# Side-chain swaps in a minibinder against holo-[acyl-carrier-protein] synthase

The target is holo-[acyl-carrier-protein] synthase from Campylobacterota, the enzyme that attaches a phosphopantetheine arm to acyl carrier protein. The sequence shown may be one domain of it.

Target sequence: MKIGTDIVAISRIENSITKFGDVFLDKFLNPDEKKNVLKIESIAGLWASKEAISKALGCGIGKDLSFKDIIIFKDEKNAPHFRLEKKAQEKHQIKESSLSISHDGGFAIGVVVIIL

The site lies mostly on β-strands and mixes hydrophobic side chains with small polar and acidic ones. The binder is a helical minibinder of 88 residues.

Starting sequence: NNAAALPPGAKLNPGQLARLRKIVAGERKEVKETAKKAYKEGDKGATKLVELMIKIIKRISKKYGQPIEEVFKVAVEMLMEIKNEKEN

Here is the predicted structure of the unmutated complex.
């Protein structure tokens, strides 16, 4: 069982969007994620979640796992889940996982448990 | 008590941090039991653990007027201690 967590200031994400616009968003969001995100708090939640997932896998975001290798989506009950892009899934071999995303007090939080 | 809520993003001094750790430690038993279940039950137990951690962080921040970033750090420290006990 692997555990990953991250917390990010929403203002930090807001500042990056102000400075770089879609260049920033396109660096870490896939098209479907970008299409479904309307609020800066939710964007910060996706950032914290992808960082948390990379930490749980033990590699961080880098040569072994990019932000775009991680695809976050919601089910019909609005609960968050994730999957890895095909090559990343073959490398990391995730069996089961659970993701929780929240924002409060000007921060976004991601917590993930991964079973390999 | 009637301690005023700290502003968002405030840093805690060592005395404030020690108090927060004691508050968070009050959740240790529930977190440890939930983590044991997560280890045994796979996906269903994992979901309960992530939901519990978010719930605890938000509740403590609100109830005790503590900066959520500091509550997060202390809660994660406790969770990692519990995880390390099981692996060692």

All structures and binding outcomes here are computed predictions, and none is measured in an assay. Each variant is built on the current lead, the best design so far, and compared with it. Every swap is in the binder.

## 1. F to A at position 72

Predicted engagement of the target wanes with F to A at position 72. In the starting design, this helix 3 ring lies against target T5, D6, I7 and I109. With alanine, the binder has no reliable placement, plausibly because a methyl group leaves that patch uncovered. F72 stays.

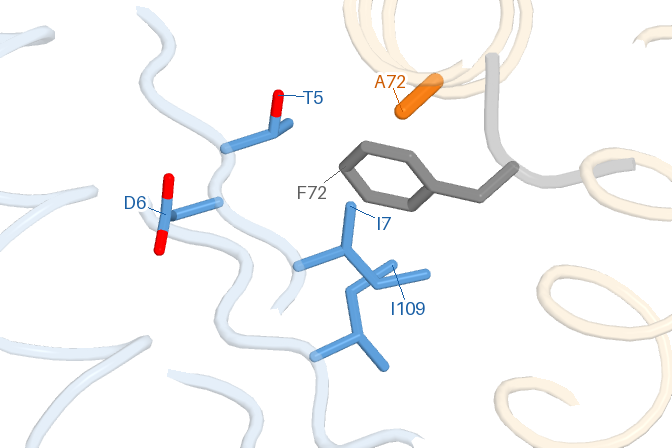
F to A at position 72 beside target T5, D6, I7 and I109, with the old side chain gray, the new one orange and target residues blue. Throughout, dashed lines are the polar contacts of just the one model drawn; a bond that most other predictions lack is treated as absent in the text.

## 2. A to V at position 38

Binding after A to V at position 38 is predicted to be far stronger. Alanine, on helix 1, only grazes target M1, whereas valine rests on both M1 and I115. Binder L49 also gains contact with M1. The added methyl groups probably fill a hydrophobic gap, and this variant becomes the current lead.

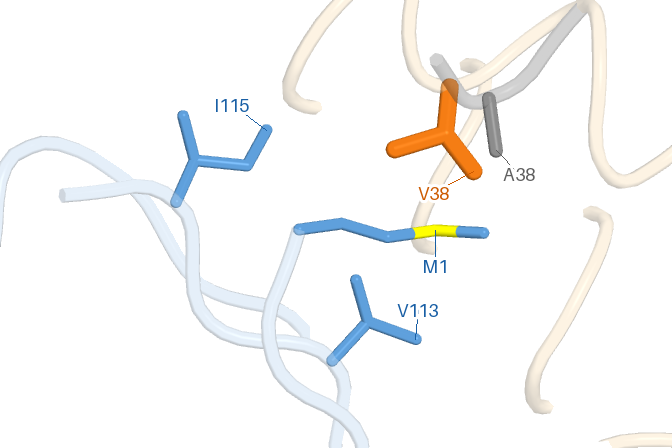
A to V at position 38, with target M1, V113 and I115.

## 3. A to W at position 46, I to N at position 68

A to W at position 46 is paired with I to N at position 68. Predicted outcome: a large loss of affinity. In the current lead, A46 on helix 2 meets target V113, and I68 on helix 3 meets target D104, F107 and I109. The variant cannot be placed with confidence. Tryptophan may be too bulky, asparagine too polar, or both. Neither is kept.

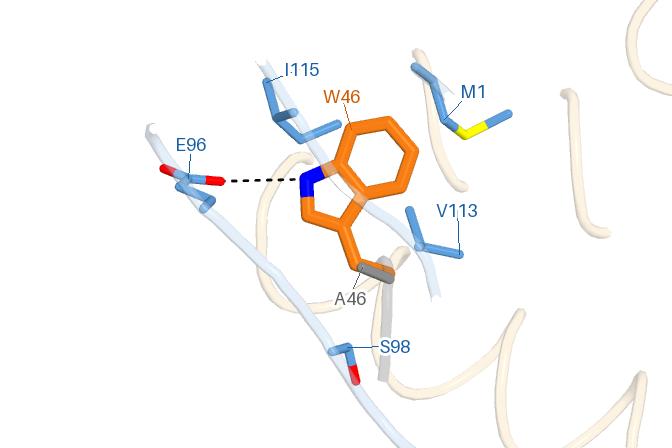
A to W at position 46, with target M1, E96, S98, V113 and I115.

## 4. F to L at position 72

F to L at position 72 versus the current lead: far weaker predicted binding. Leucine holds target T5 and I7 but loses D6 and I109. Other contacts shift too, with binder I68 trading target D104 for I7. Hydrophobicity alone seems unable to replace the broad ring, so F72 stays.

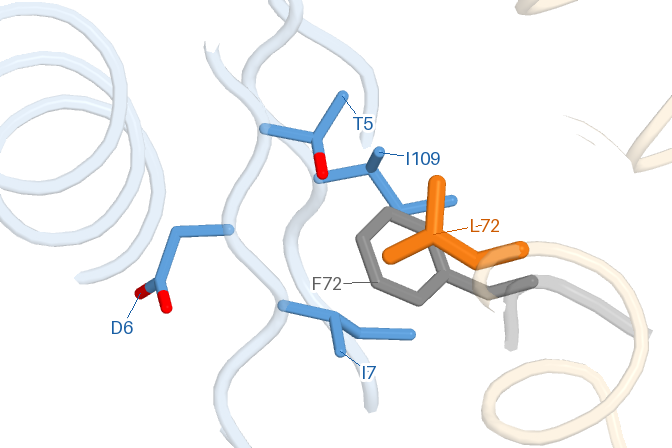
F to L at position 72, with target T5, D6, I7 and I109.

## 5. V to I at position 38, I to W at position 57

Once V to I at position 38 and I to W at position 57 are introduced, the modelled interaction weakens sharply. On helix 2, I57 only brushes target I109, while tryptophan covers S102, H103, D104 and I109. However, position 38 loses target I115, binder Y39 and L49 leave target M1, and binder I54 leaves target V111. The added bulk may unseat the helices, though neither swap is tested alone. Both are dropped.

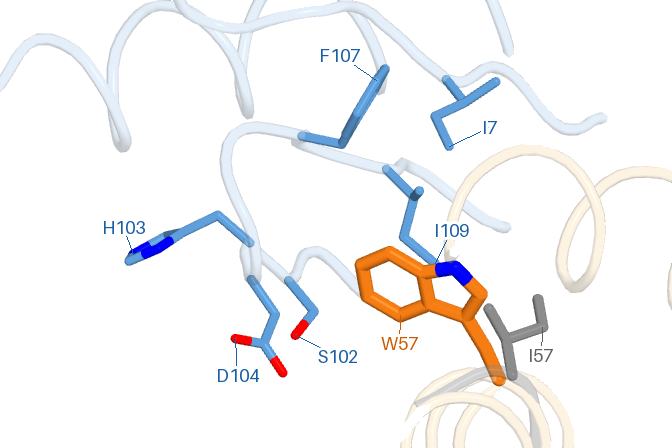
I to W at position 57, with target I7, S102, H103, D104, F107 and I109.

## 6. D to K at position 43

Predicted engagement intensifies greatly with D to K at position 43. The aspartate on helix 2 makes a backbone hydrogen bond with target E96, but also puts two negative charges close together. Lysine still lies against E96 and forms backbone hydrogen bonds with target S97 and S98, while binder K83 gains target M1. Relief of charge repulsion and the new bonds are likely reasons. This becomes the current lead.

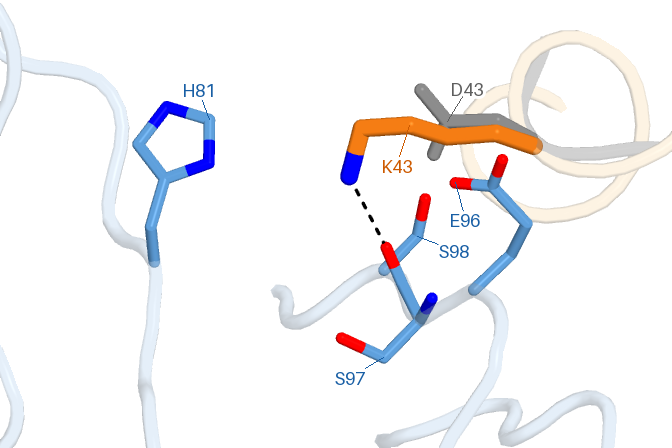
D to K at position 43, with target H81, E96, S97 and S98.

## 7. E to K at position 69, M to E at position 80

Computed binding after E to K at position 69 and M to E at position 80 is about the same. Both sit on helix 3. Position 69 keeps target I7 and F107, while position 80 loses its hold on target I3. That contact may be dispensable, or the swaps may offset each other. Neither is carried forward.

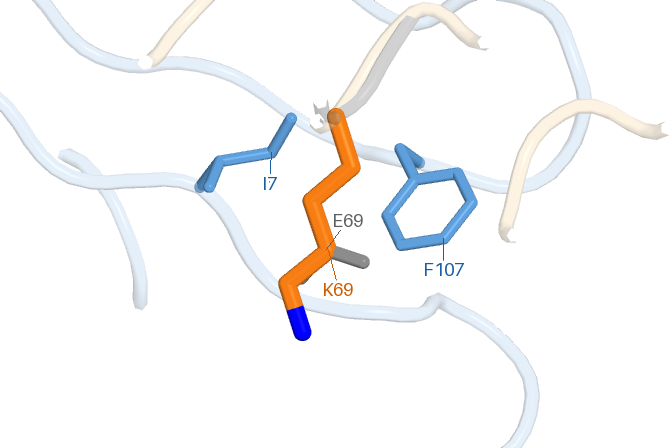
E to K at position 69, with target I7 and F107.

## 8. I to A at position 68, K to M at position 83

I to A at position 68 comes with K to M at position 83. Predicted outcome: a large loss of affinity. Alanine only skims target I7 and F107, giving up isoleucine's packing against D104, F107 and I109. Methionine, farther along helix 3, keeps lysine's contacts with target M1 and I3, although binder L49 loses M1. The contacts point toward position 68 without proving it responsible. Both swaps are dropped.

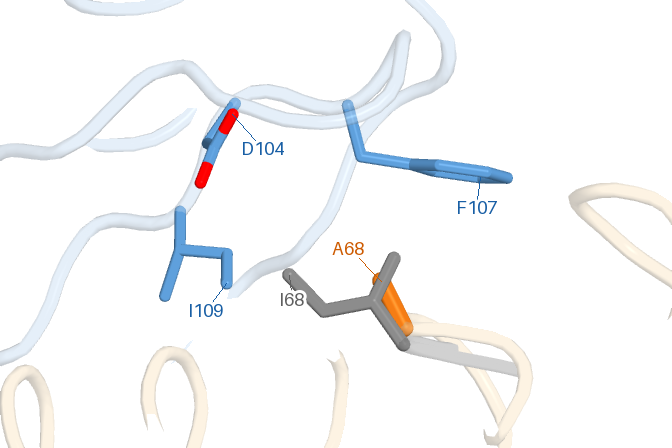
I to A at position 68, with target D104, F107 and I109.

## 9. E to K at position 69

E to K at position 69 alone versus the current lead: roughly equivalent in the prediction. Either side chain lies along target I7 and F107, probably through its carbon stem, which would explain why reversing the charge matters little. This also suggests that the position 80 swap in variant 7 is close to neutral. E69 stays.

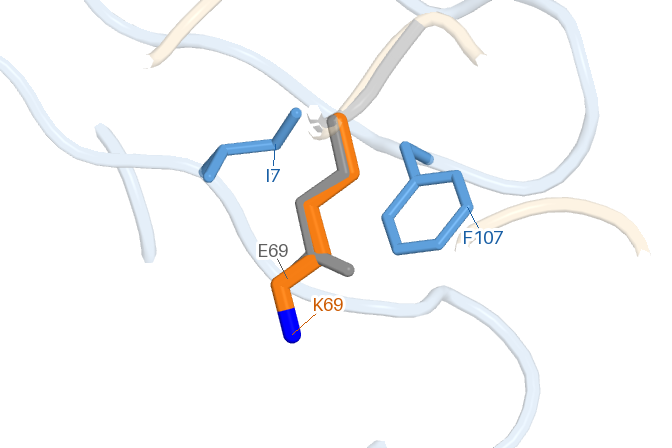
E to K at position 69, with target I7 and F107.

## 10. E to D at position 51

Once E to D at position 51 is introduced, the predicted interaction persists essentially unaltered. Glutamate on helix 2 makes only glancing contact with target S100, and the shorter aspartate hydrogen-bonds to it. Such a bond may do little more than replace one to water. The swap is not kept.

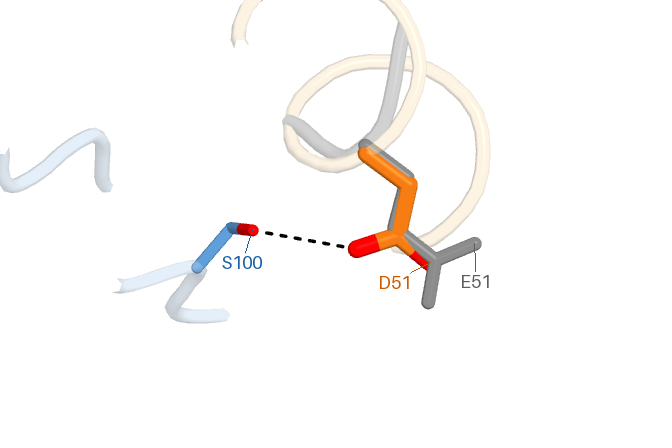
E to D at position 51, with target S100.

## 11. K to R at position 58

Modelled engagement stays about level with K to R at position 58. Lysine on helix 2 hydrogen-bonds to target S102 and leans on D104, whereas arginine forms a salt bridge with D104. One polar arrangement appears to be worth about as much as the other, and K58 stays.

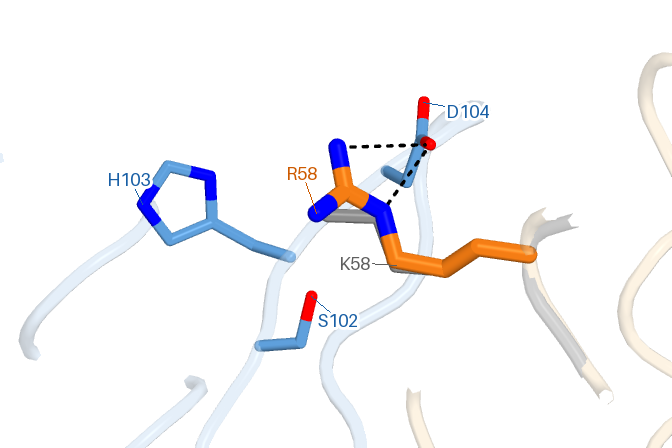
K to R at position 58, with target S102, H103 and D104.

## 12. F to I at position 72

Binding after F to I at position 72 is predicted to be far weaker. Isoleucine retains target I7 and I109 but misses T5 and D6. Binder I68 also loses target D104 and F107, and binder T47 loses a backbone hydrogen bond with target S98. The ring may help seat other interface residues, and it stays.

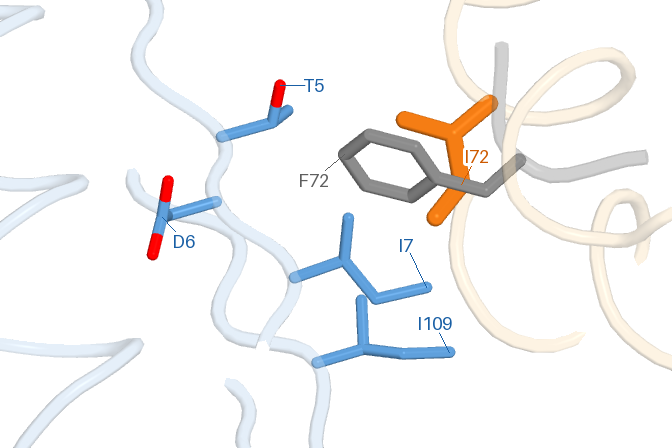
F to I at position 72, with target T5, D6, I7 and I109.

## 13. Y to L at position 39

The swap is Y to L at position 39. Predicted outcome: little change in affinity. Tyrosine on helix 1 touches target M1, and leucine makes no lasting target contact. Other binder residues, including V38, also cover M1, which may make the tyrosine contact redundant. The current lead stands.

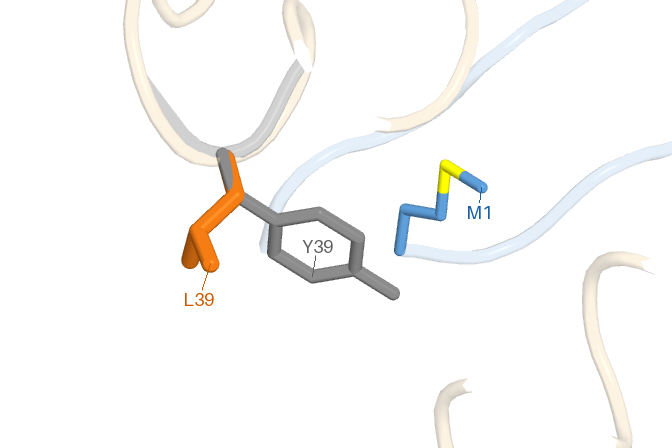
Y to L at position 39, with target M1.

## 14. F to L at position 72

F to L at position 72 versus the current lead, which now carries K43: weaker predicted binding. Leucine again keeps target T5 and I7 and loses D6 and I109, and binder I68 again trades target D104 for I7. A new hydrogen bond from binder E87 to the backbone of target M1 apparently does not compensate. F72 stays.

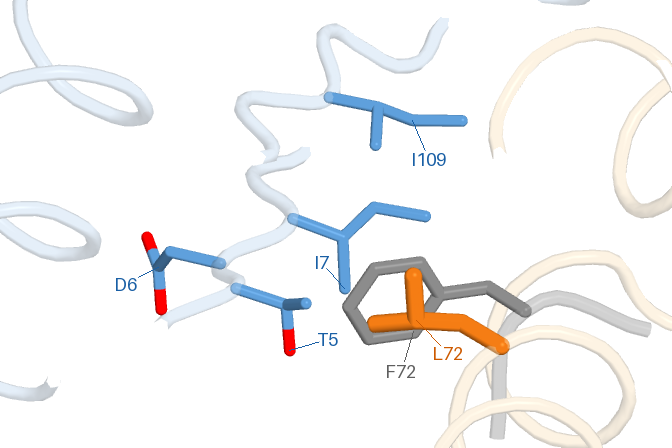
F to L at position 72, with target T5, D6, I7 and I109.

## 15. E to R at position 69, K to L at position 86

Once E to R at position 69 and K to L at position 86 are introduced, the computed interaction strengthens. Arginine meets target I7 and F107 just as glutamate does, and position 86, late in helix 3, has no stable target contact before or after. Binder E87 gains a hydrogen bond to the backbone of target M1. The contacts do not clearly explain the gain, and neither swap can take sole credit. Both enter the current lead.

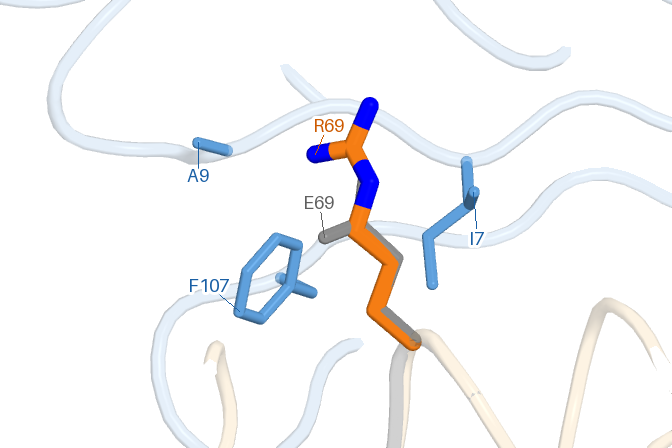
E to R at position 69, with target I7, A9 and F107.

## 16. V to L at position 50

Predicted engagement is essentially unchanged with V to L at position 50. Valine on helix 2 sits over target S98, S100, V111, V112 and V113, and leucine adds L99. Meanwhile, binder V38 loses target I115, and binder K43 loses its hydrogen bonds with target S97 and S98. Gains and losses may cancel. V50 stays.

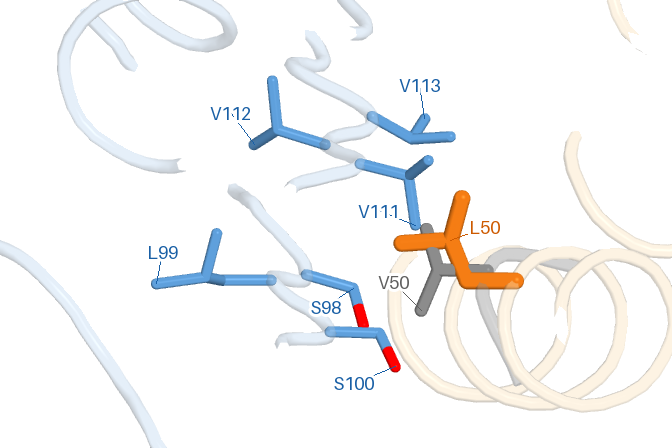
V to L at position 50, with target S98, L99, S100, V111, V112 and V113.

## 17. F to V at position 72, K to L at position 83

Binding after F to V at position 72 and K to L at position 83 is expected to be far weaker. Valine loses target T5 and D6, while leucine preserves the contacts with target M1 and I3. Binder K43 and T47 lose backbone hydrogen bonds with target S98. Given the single swaps at position 72, the missing ring is the likelier cause. Neither swap is kept.

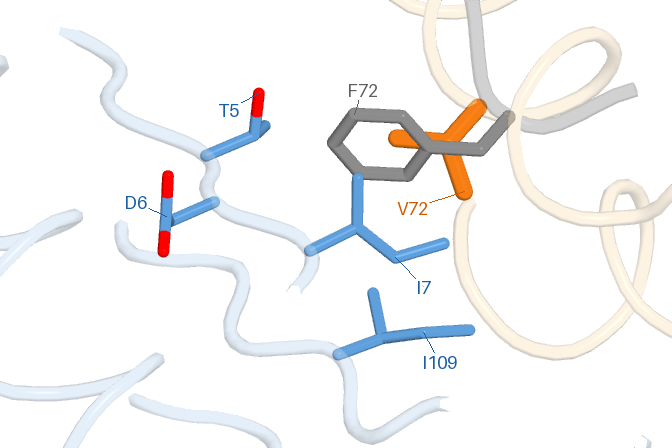
F to V at position 72, with target T5, D6, I7 and I109.

## 18. G to E at position 9, R to E at position 69

G to E at position 9 accompanies R to E at position 69. Predicted outcome: no appreciable change in affinity. In a binder loop, position 9 goes from grazing target F107 to resting on it, and position 69 keeps target I7 and F107. Arginine may contribute little, or the loop contact may make up for its removal. The current lead stands.

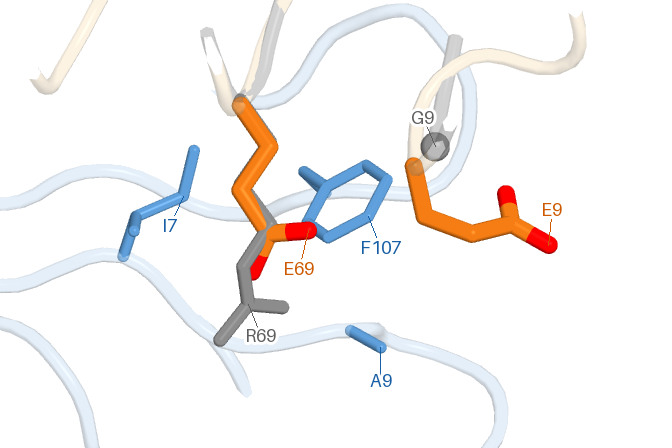
R to E at position 69 and G to E at position 9, with target I7, A9 and F107.

## 19. L to M at position 49

L to M at position 49 versus the current lead: about equivalent in predicted binding. Leucine on helix 2 lightly touches target M1 and V113, while methionine settles against V113. Both are hydrophobic and similar in size, which may explain the tolerance. L49 stays.

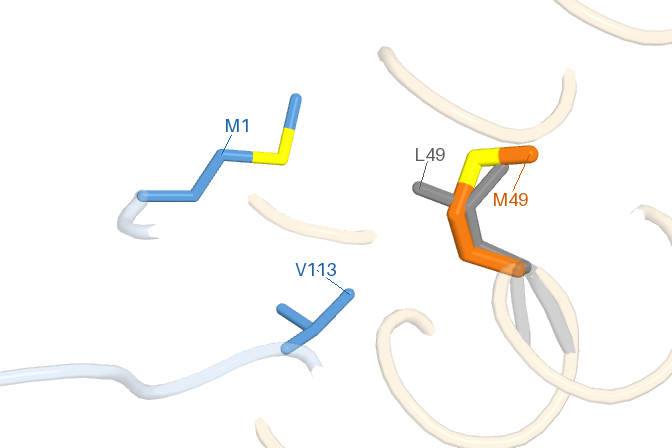
L to M at position 49, with target M1 and V113.

## The best design and what the predictions favor

Variant 15 is the best overall, with a confidently modelled interface and far stronger predicted binding than the start. It carries A to V at position 38, D to K at position 43, E to R at position 69 and K to L at position 86.

Final sequence: NNAAALPPGAKLNPGQLARLRKIVAGERKEVKETAKKVYKEGKKGATKLVELMIKIIKRISKKYGQPIREVFKVAVEMLMEIKNELEN

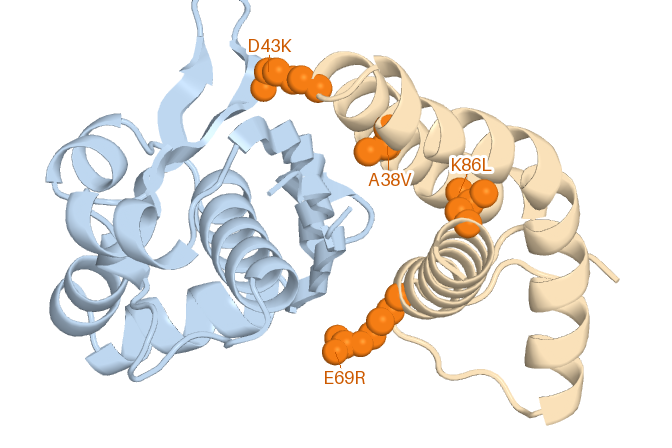
The whole final complex, with the target pale blue, the binder pale orange and side chains that differ from the start as orange spheres.

The predictions favor closely fitted hydrophobic side chains across the target's strands. Binder position 72 does best with phenylalanine, spanning target T5, D6, I7 and I109. Position 38 favors valine over alanine against target M1 and I115. Charge also appears to count beside target E96, where position 43 favors lysine over aspartate.

Isoleucine at 68 and alanine at 46 look worth preserving, though that evidence comes from paired swaps, and R69 and L86 are likewise favored only as a pair. Position 50 accepts valine or leucine, and position 58 lysine or arginine. Positions 39, 49, 51 and 80 tolerate the swaps tried.

The predictions argue against a smaller aliphatic residue at 72 or an acid at 43. More tentatively, they disfavor a small or polar residue at 68, tryptophan at 46 or 57, and isoleucine at 38. Extra contacts are best avoided when they come at the cost of the existing fit.